# Designing a nanobody against a bacterial deaminase-reductase domain protein

The target is a bacterial bifunctional deaminase-reductase C-terminal domain-containing protein.

Target sequence: MAKLQVLIAMTLNGSVPARNDSLLQWIQNSNDGFPCWRDRHTRMLYPGYPLVDLICDKEQSAPSDIYLAEIYDDSSAELLRGLSLYHLIDEMVIFLLPVISSETVPVSKHISTDKWELVRTKTFKNGICRLTYRKTLQ

Starting nanobody, numbered sequentially along the chain: QVQLQESGGGLVQAGGSLRLSCAASGSVLSKADITWYRQAPGKQREWVATMSKAGGAHYASSVEGRFTLSRDNAKNTVYLQMNSLKPEDTAVYYCNLFLRGRNYWGQGTQVTVSS

Folding the sequences together gives this model.
Amino acid sequence: MAKLQVLIAMTLNGSVPARNDSLLQWIQNSNDGFPCWRDRHTRMLYPGYPLVDLICDKEQSAPSDIYLAEIYDDSSAELLRGLSLYHLIDEMVIFLLPVISSETVPVSKHISTDKWELVRTKTFKNGICRLTYRKTLQ
Amino acid sequence: QVQLQESGGGLVQAGGSLRLSCAASGSVLSKADITWYRQAPGKQREWVATMSKAGGAHYASSVEGRFTLSRDNAKNTVYLQMNSLKPEDTAVYYCNLFLRGRNYWGQGTQVTVSS
């Protein structure tokens, strides 16, 4: 079955960043941001991917296949909610922006209640903290 | 076994338009997602757009508003209309088909946008 990785841009208060936020643009375009994961993925997930099909497709995919989801706005936050509801996320990378957002679209509330192991951290001069978590089995 | 053929690439001036085609063997569009990726020399392969098997279109932020997906089920073909082209859009464009957990790739078509 394929590995499913989720990259999340999140404010200090657990919301999506503002659409035109310069830090979000850095996350989307910097080699230290989302592009750091793009070379290895074999499937980009998109908002509205049917969850029944995703469960089957992930199961039928080779162990070397990597599904990638990028979460940064309202529609991709809905994708995160679906992935979390069915416990499909194997690895989660959080890009924590050093801002408090007035946006009301929660991202942190949609992260699954699985147990997560912190496997890597990195901080950047622009104030972003990048946290890599792997799902643990109990 | 699914085979993909891209076409429609070429040289165009900045601000111009091109239409890429991805033709799939067999009647697979209703069962598969079709994705365009691009790769410029020295850069990572970049997701551009996906036409879902249900018919929905999804775009990378870098191309949204400029690129449009469509499909012709009778010809088993997905099209990428690329408008307002920029030198940054210069790349080899690859068609990918995702069916039953498997990825199928075309050979790519070169798009070059001159200033």

Every structure and binding effect here is computed, not measured.

Mutant 1. Asp33Asn/Phe98Trp/Arg100Lys changes the nanobody's CDR1 and CDR3. Asp33 forms a salt bridge with target Arg43 and a hydrogen bond to Tyr46, Phe98 rests against target Arg43 and Asp57, and Arg100 grazes target Gln60. The mutant ranks far worse than the start, which remains the working design. The model cannot place it reliably. Neutral asparagine cannot keep the salt bridge, but any of these mutations could be responsible.

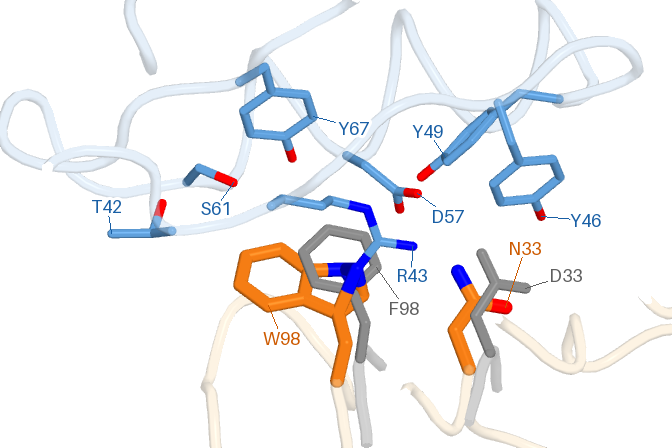
Phe98Trp and Asp33Asn near target Arg43, Tyr46 and Asp57, with old side chains gray, new ones orange and target residues blue. Each close-up shows one of several predicted models, with close polar atoms joined by dashes; the text counts only contacts that most of the models share.

Mutant 2. Phe98Trp alone enlarges the ring that lies against target Arg43 and Asp57. Binding is predicted to weaken greatly, again with no dependable pose. This mutation is therefore enough to unsettle the starting design, perhaps because the larger ring fits poorly among its present neighbors.

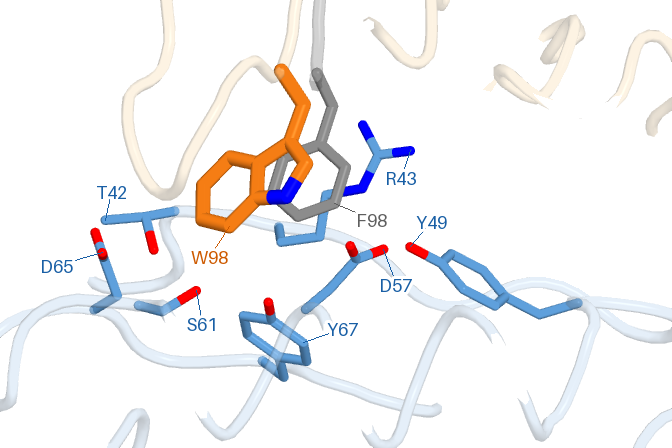
Phe98Trp with target Thr42, Arg43, Asp57 and Asp65.

Mutant 3. Phe98Gln puts a flexible, polar amide in place of that same ring. By the model, this nanobody is much less likely to bind, and its position on the target is uncertain. An aromatic face can pack against an arginine such as target Arg43, and glutamine is probably a poor substitute.

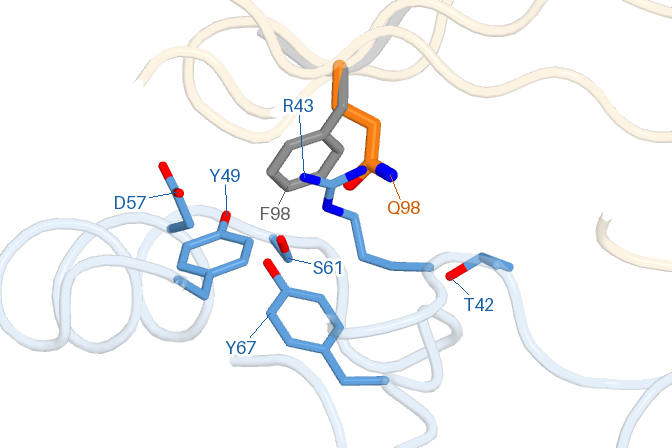
Phe98Gln laid onto the earlier design's pose, near target Arg43 and Asp57.

Mutant 4. Thr50Ala shortens a CDR2 side chain that leans on target Tyr46. It ranks worse, and no convincing complex emerges. Alanine lacks threonine's branch and hydroxyl group, so it may leave the tyrosine ring less well covered.

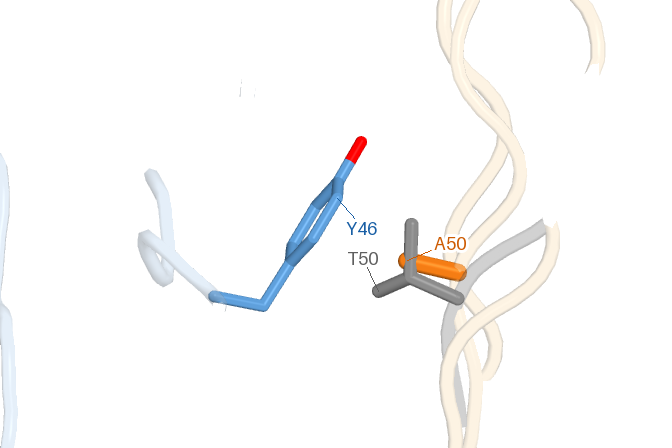
Thr50Ala beside target Tyr46.

Mutant 5. Ser52Asp/Phe98Trp/Asn103Thr combines the larger ring with changes to CDR2 Ser52, which skims target Tyr46, and CDR3 Asn103, which hydrogen-bonds to the backbone of target Thr42. The combination is predicted to weaken binding, though less severely than Phe98Trp alone. Trp98 sits against target Arg43 and Asp57, Asp52 stays at the edge of Tyr46, and Thr103 loses the backbone bond. Nanobody Asp33 also stops packing against Arg43, and framework Gln44 loses its hydrogen bond to target Asp39. These losses may add up, but no single mutation can be blamed.

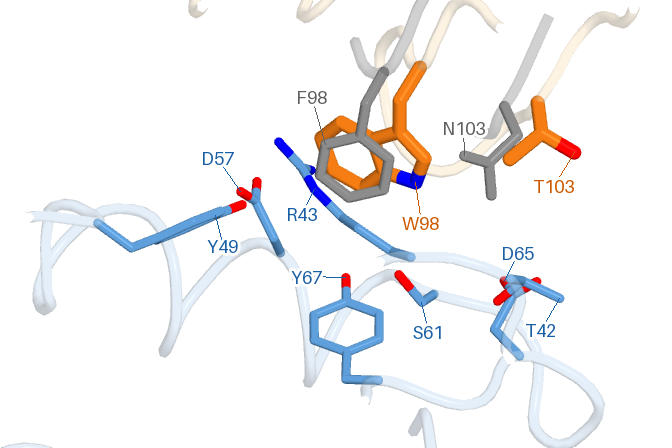
Phe98Trp and Asn103Thr near target Thr42, Arg43 and Asp57.

Mutant 6. Ser52Ala removes the hydroxyl from the serine at the edge of target Tyr46. The ranking is essentially unchanged, so the working design keeps serine. Ala52 nestles against the ring, while the hydrogen bond to target Asp39 passes from nanobody Gln44 to the backbone of Arg45. The hydroxyl seems dispensable.

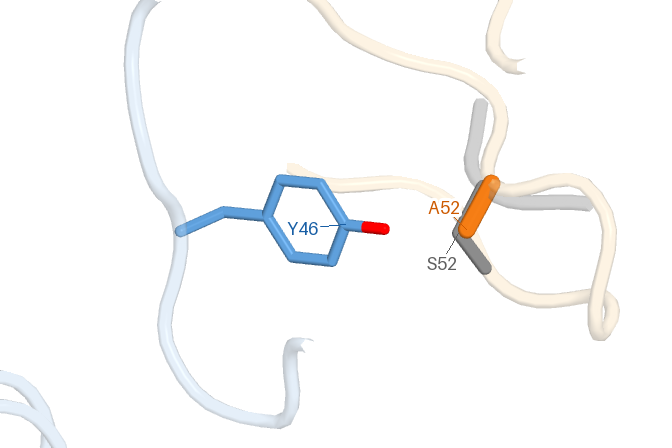
Ser52Ala beside target Tyr46.

Mutant 7. Arg100Lys exchanges one positive side chain for another at a CDR3 position that only brushes target Gln60. The model finds it about as likely to bind, and it is not adopted. Lysine makes the same glancing contact, which suggests this mutation contributed little to the result of mutant 1.

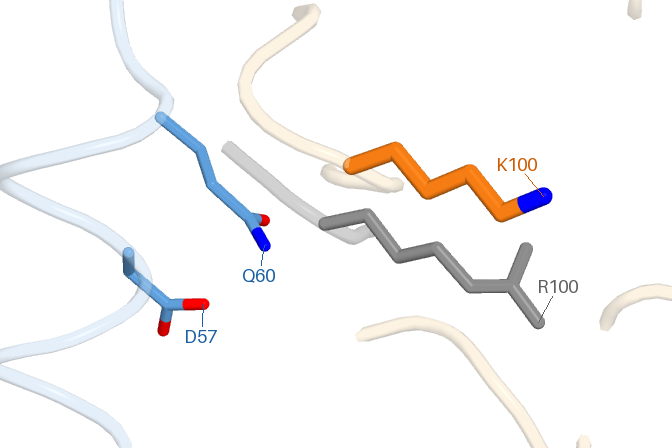
Arg100Lys near target Asp57 and Gln60.

Mutant 8. Phe98Lys brings a positive charge to the ring's site against target Arg43 and Asp57. It ranks far worse and finds no reliable placement. Lysine could in principle pair with the aspartate, but it would also sit near the like-charged arginine. As with glutamine, the missing aromatic face is a plausible cause.

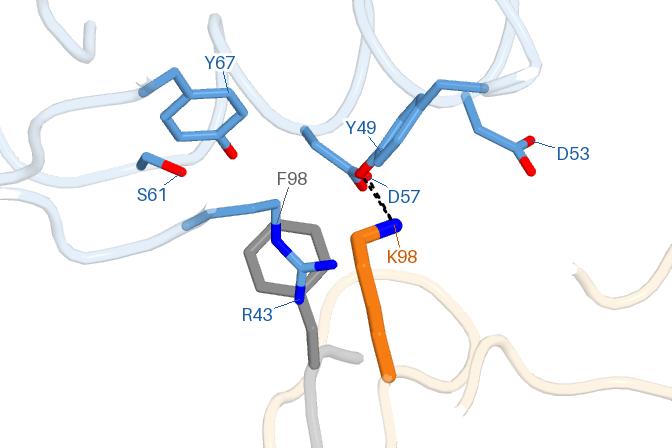
Phe98Lys near target Arg43, Asp53 and Asp57.

Mutant 9. Ser52Tyr/Lys53Tyr/Gly101His introduces rings into CDR2 and CDR3. Ser52 lies at the edge of target Tyr46, nanobody Lys53 forms a salt bridge with target Asp53, and Gly101 lightly touches target Asp57, Gln60, Ser61 and Asp65. Predicted binding weakens sharply, and the model settles on no clear arrangement. Losing the salt bridge or crowding either small position could explain this.

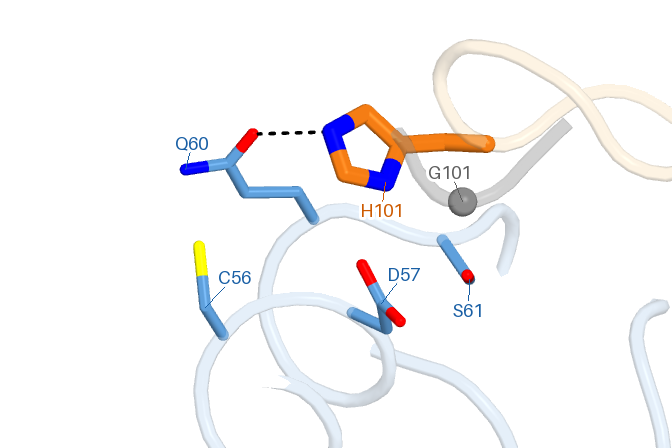
Gly101His near target Cys56, Asp57, Gln60 and Ser61.

Mutant 10. Asp33Leu/Lys53Ser/Phe98Glu replaces the nanobody's salt-bridge partners for target Arg43 and Asp53, along with the ring against Arg43 and Asp57. This mutant is far less likely to bind, by the model, and has no trustworthy pose. Neither leucine nor serine can keep a salt bridge, and glutamate may be repelled by target Asp57. The effects cannot be separated.

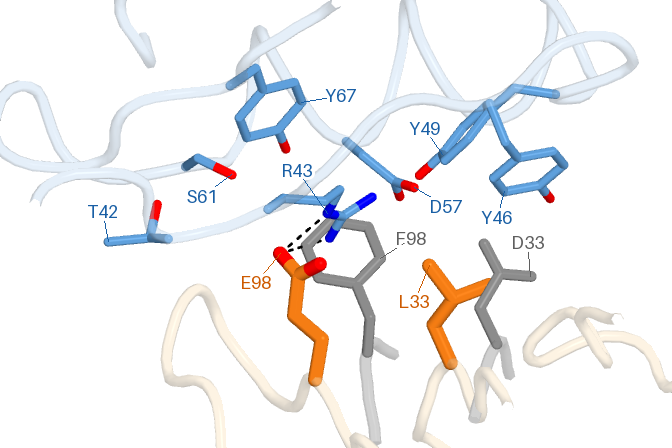
Phe98Glu and Asp33Leu near target Arg43, Tyr46 and Asp57.

Mutant 11. Gly101Ala adds a methyl group where CDR3 just reaches target Asp57, Gln60, Ser61 and Asp65. It ranks better and becomes the working design. Ala101 packs against Gln60, and the hydrogen bond to target Asp39 again shifts from nanobody Gln44 to the Arg45 backbone. That shift brought no gain in mutant 6, so the likelier explanation is that alanine fills a small gap or steadies the loop.

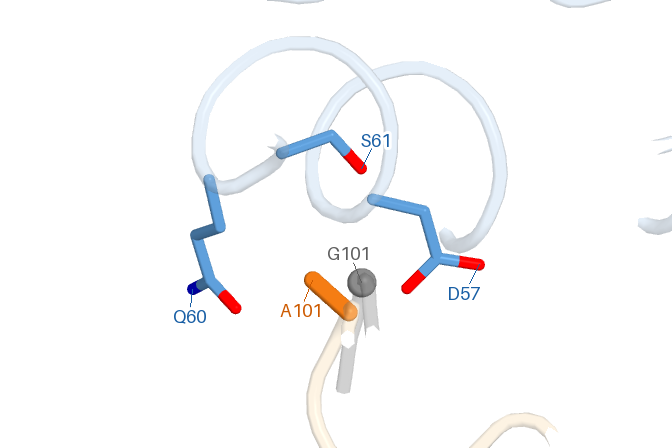
Gly101Ala near target Asp57, Gln60 and Ser61.

Mutant 12. Phe98Trp returns, now alongside Ala101, replacing the ring against target Arg43 and Asp57. The model predicts weaker binding, so the working design keeps phenylalanine. Trp98 lies against target Arg43 and Tyr67 and hydrogen-bonds to Asp57. Framework Trp47 gains contact with target Tyr46, while the Arg45 backbone loses its bond to target Asp39. These contacts do not clearly explain the decline.

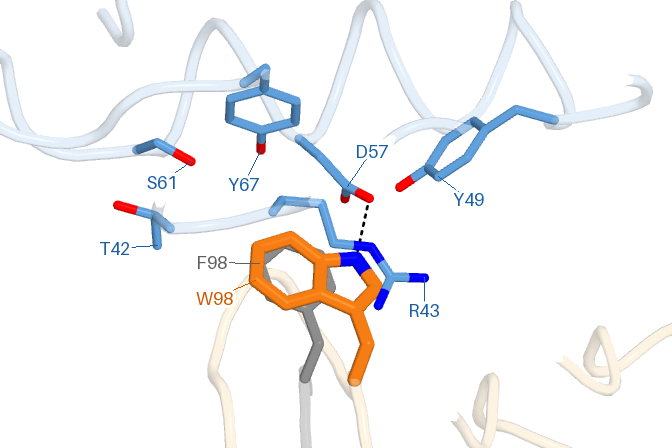
Phe98Trp with target Arg43, Asp57 and Tyr67.

Mutant 13. Thr50Ile/Phe98Trp/Asn103Gln also changes Thr50, which rests on target Tyr46, and Asn103, which by now only skims target Thr42 and Asp65. Phe98 starts against target Arg43 and Asp57. Together the mutations are predicted to strengthen binding, and all join Ala101 in the working design. Ile50 covers target Met44 as well as Tyr46. Trp98 packs against Thr42, Arg43 and Asp65 and hydrogen-bonds to the Thr42 backbone, while Gln103 stays peripheral. Nanobody Asp33 shifts its packing from Arg43 to Tyr46, the Arg100 backbone bonds to Arg43, and Arg45 loses its bond to target Asp39.

Since tryptophan alone ranks worse, the gain depends on at least one of its companions. Isoleucine's greater nonpolar surface plausibly suits the methionine and tyrosine, but its contribution is not isolated.

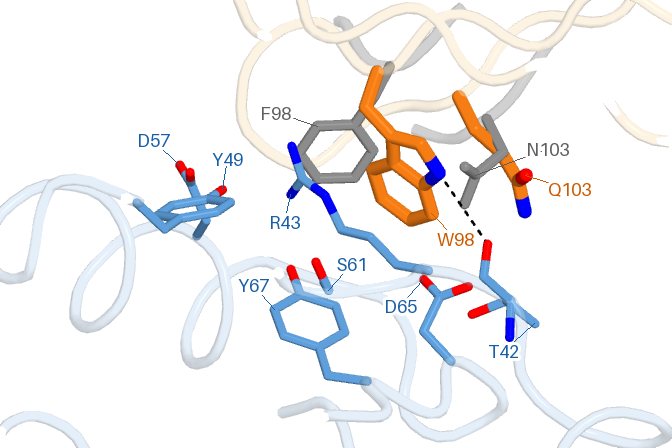
Phe98Trp and Asn103Gln near target Thr42, Arg43 and Asp65.

Mutant 14. Ser52Ala is tried in the new working design, where the serine packs against target Tyr46. Predicted binding holds about level, and serine stays. Alanine keeps the contact. Nanobody Lys53 gains a salt bridge with target Asp57 but also approaches the positive Arg43, and these effects may cancel.

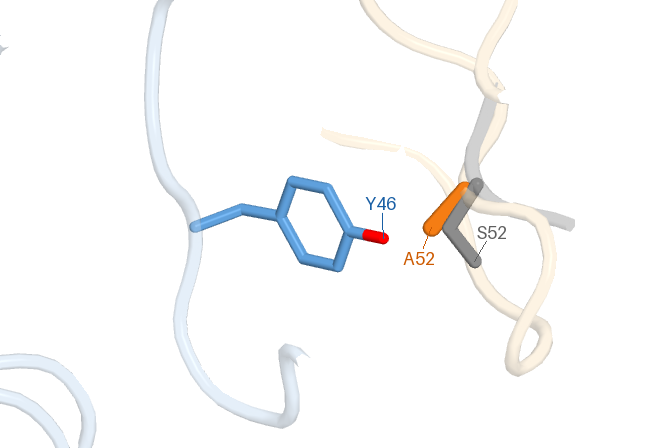
Ser52Ala next to target Tyr46.

Mutant 15. His58Tyr/Trp98Leu/Ala101Asn alters CDR2 His58, which rests on target Tyr46; Trp98, which meets target Thr42, Arg43 and Asp65; and Ala101, which lies against target Asp57, Gln60 and Ser61. It ranks worse and is set aside. Tyr58 adds packing and a hydrogen bond to the backbone of target Pro47, Asn101 hydrogen-bonds to target Arg43 and Ser61, and Leu98 packs only against Arg43. Elsewhere, nanobody Glu46 pairs with target Arg38, and Gln103 bonds to the Thr42 backbone. However, Arg43 loses its salt bridge with Asp33 and its bond to the Arg100 backbone. The new contacts may not make up for this looser hold on the arginine.

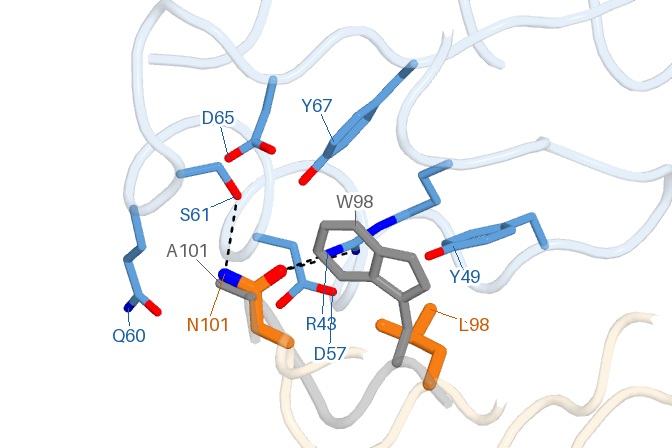
Ala101Asn and Trp98Leu near target Arg43, Asp57, Gln60 and Ser61.

Mutant 16. Ser52Gly removes the side chain that lies against target Tyr46. By the model, the chance of binding hardly moves, and the working design stands. Glycine only grazes the ring, while nanobody Gln44 gains contact with target Pro35 and His58 with target Pro47. The serine's packing appears to be minor or easily replaced.

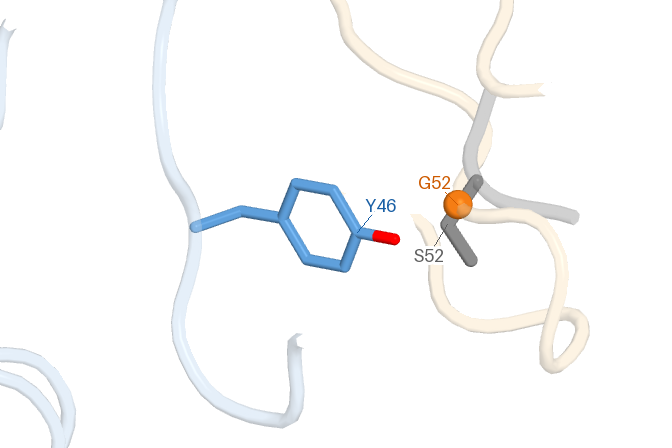
Ser52Gly beside target Tyr46.

The best design overall is mutant 13, which carries Thr50Ile/Phe98Trp/Gly101Ala/Asn103Gln. It ranks far better than the start, and its predicted interface is of moderate confidence.

Final sequence: QVQLQESGGGLVQAGGSLRLSCAASGSVLSKADITWYRQAPGKQREWVAIMSKAGGAHYASSVEGRFTLSRDNAKNTVYLQMNSLKPEDTAVYYCNLWLRARQYWGQGTQVTVSS

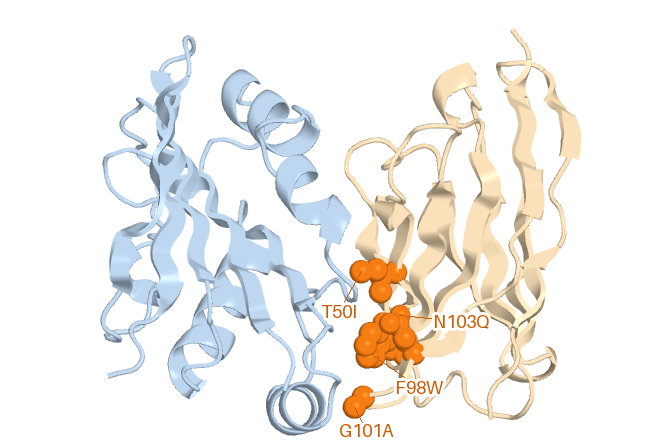
The whole final complex, with the target pale blue, the nanobody pale orange and the side chains that differ from the start as orange spheres.

The predictions favor a nanobody that wraps the target's loop from His41 to Tyr46 and reaches the helix bearing Asp53 and Asp57. At the center, target Arg43 meets an aromatic ring at nanobody position 98 and the acidic Asp33. Phenylalanine suits the starting design, whereas tryptophan is favored only together with Ile50 and Gln103. Glutamine and lysine at 98 are strongly disfavored.

Target Met44 and Tyr46 appear to want a branched, nonpolar side chain at nanobody position 50, supported by Trp47 and His58, and alanine at 50 is best avoided. At 101, the model prefers alanine to glycine against target Asp57, Gln60 and Ser61, while larger residues appear only in combinations that rank worse. Position 52 accepts serine, alanine or glycine about equally.

In the final model, nanobody Tyr37 hydrogen-bonds to target His41, and Lys53 and Arg100 pair with target Asp53 and Asp57, respectively. Every mutant that replaces Asp33 or Lys53 ranks far worse, though always with other mutations present. On these predictions, the cautious course is to keep those charges and avoid trading the hold on Arg43 for new hydrogen bonds elsewhere.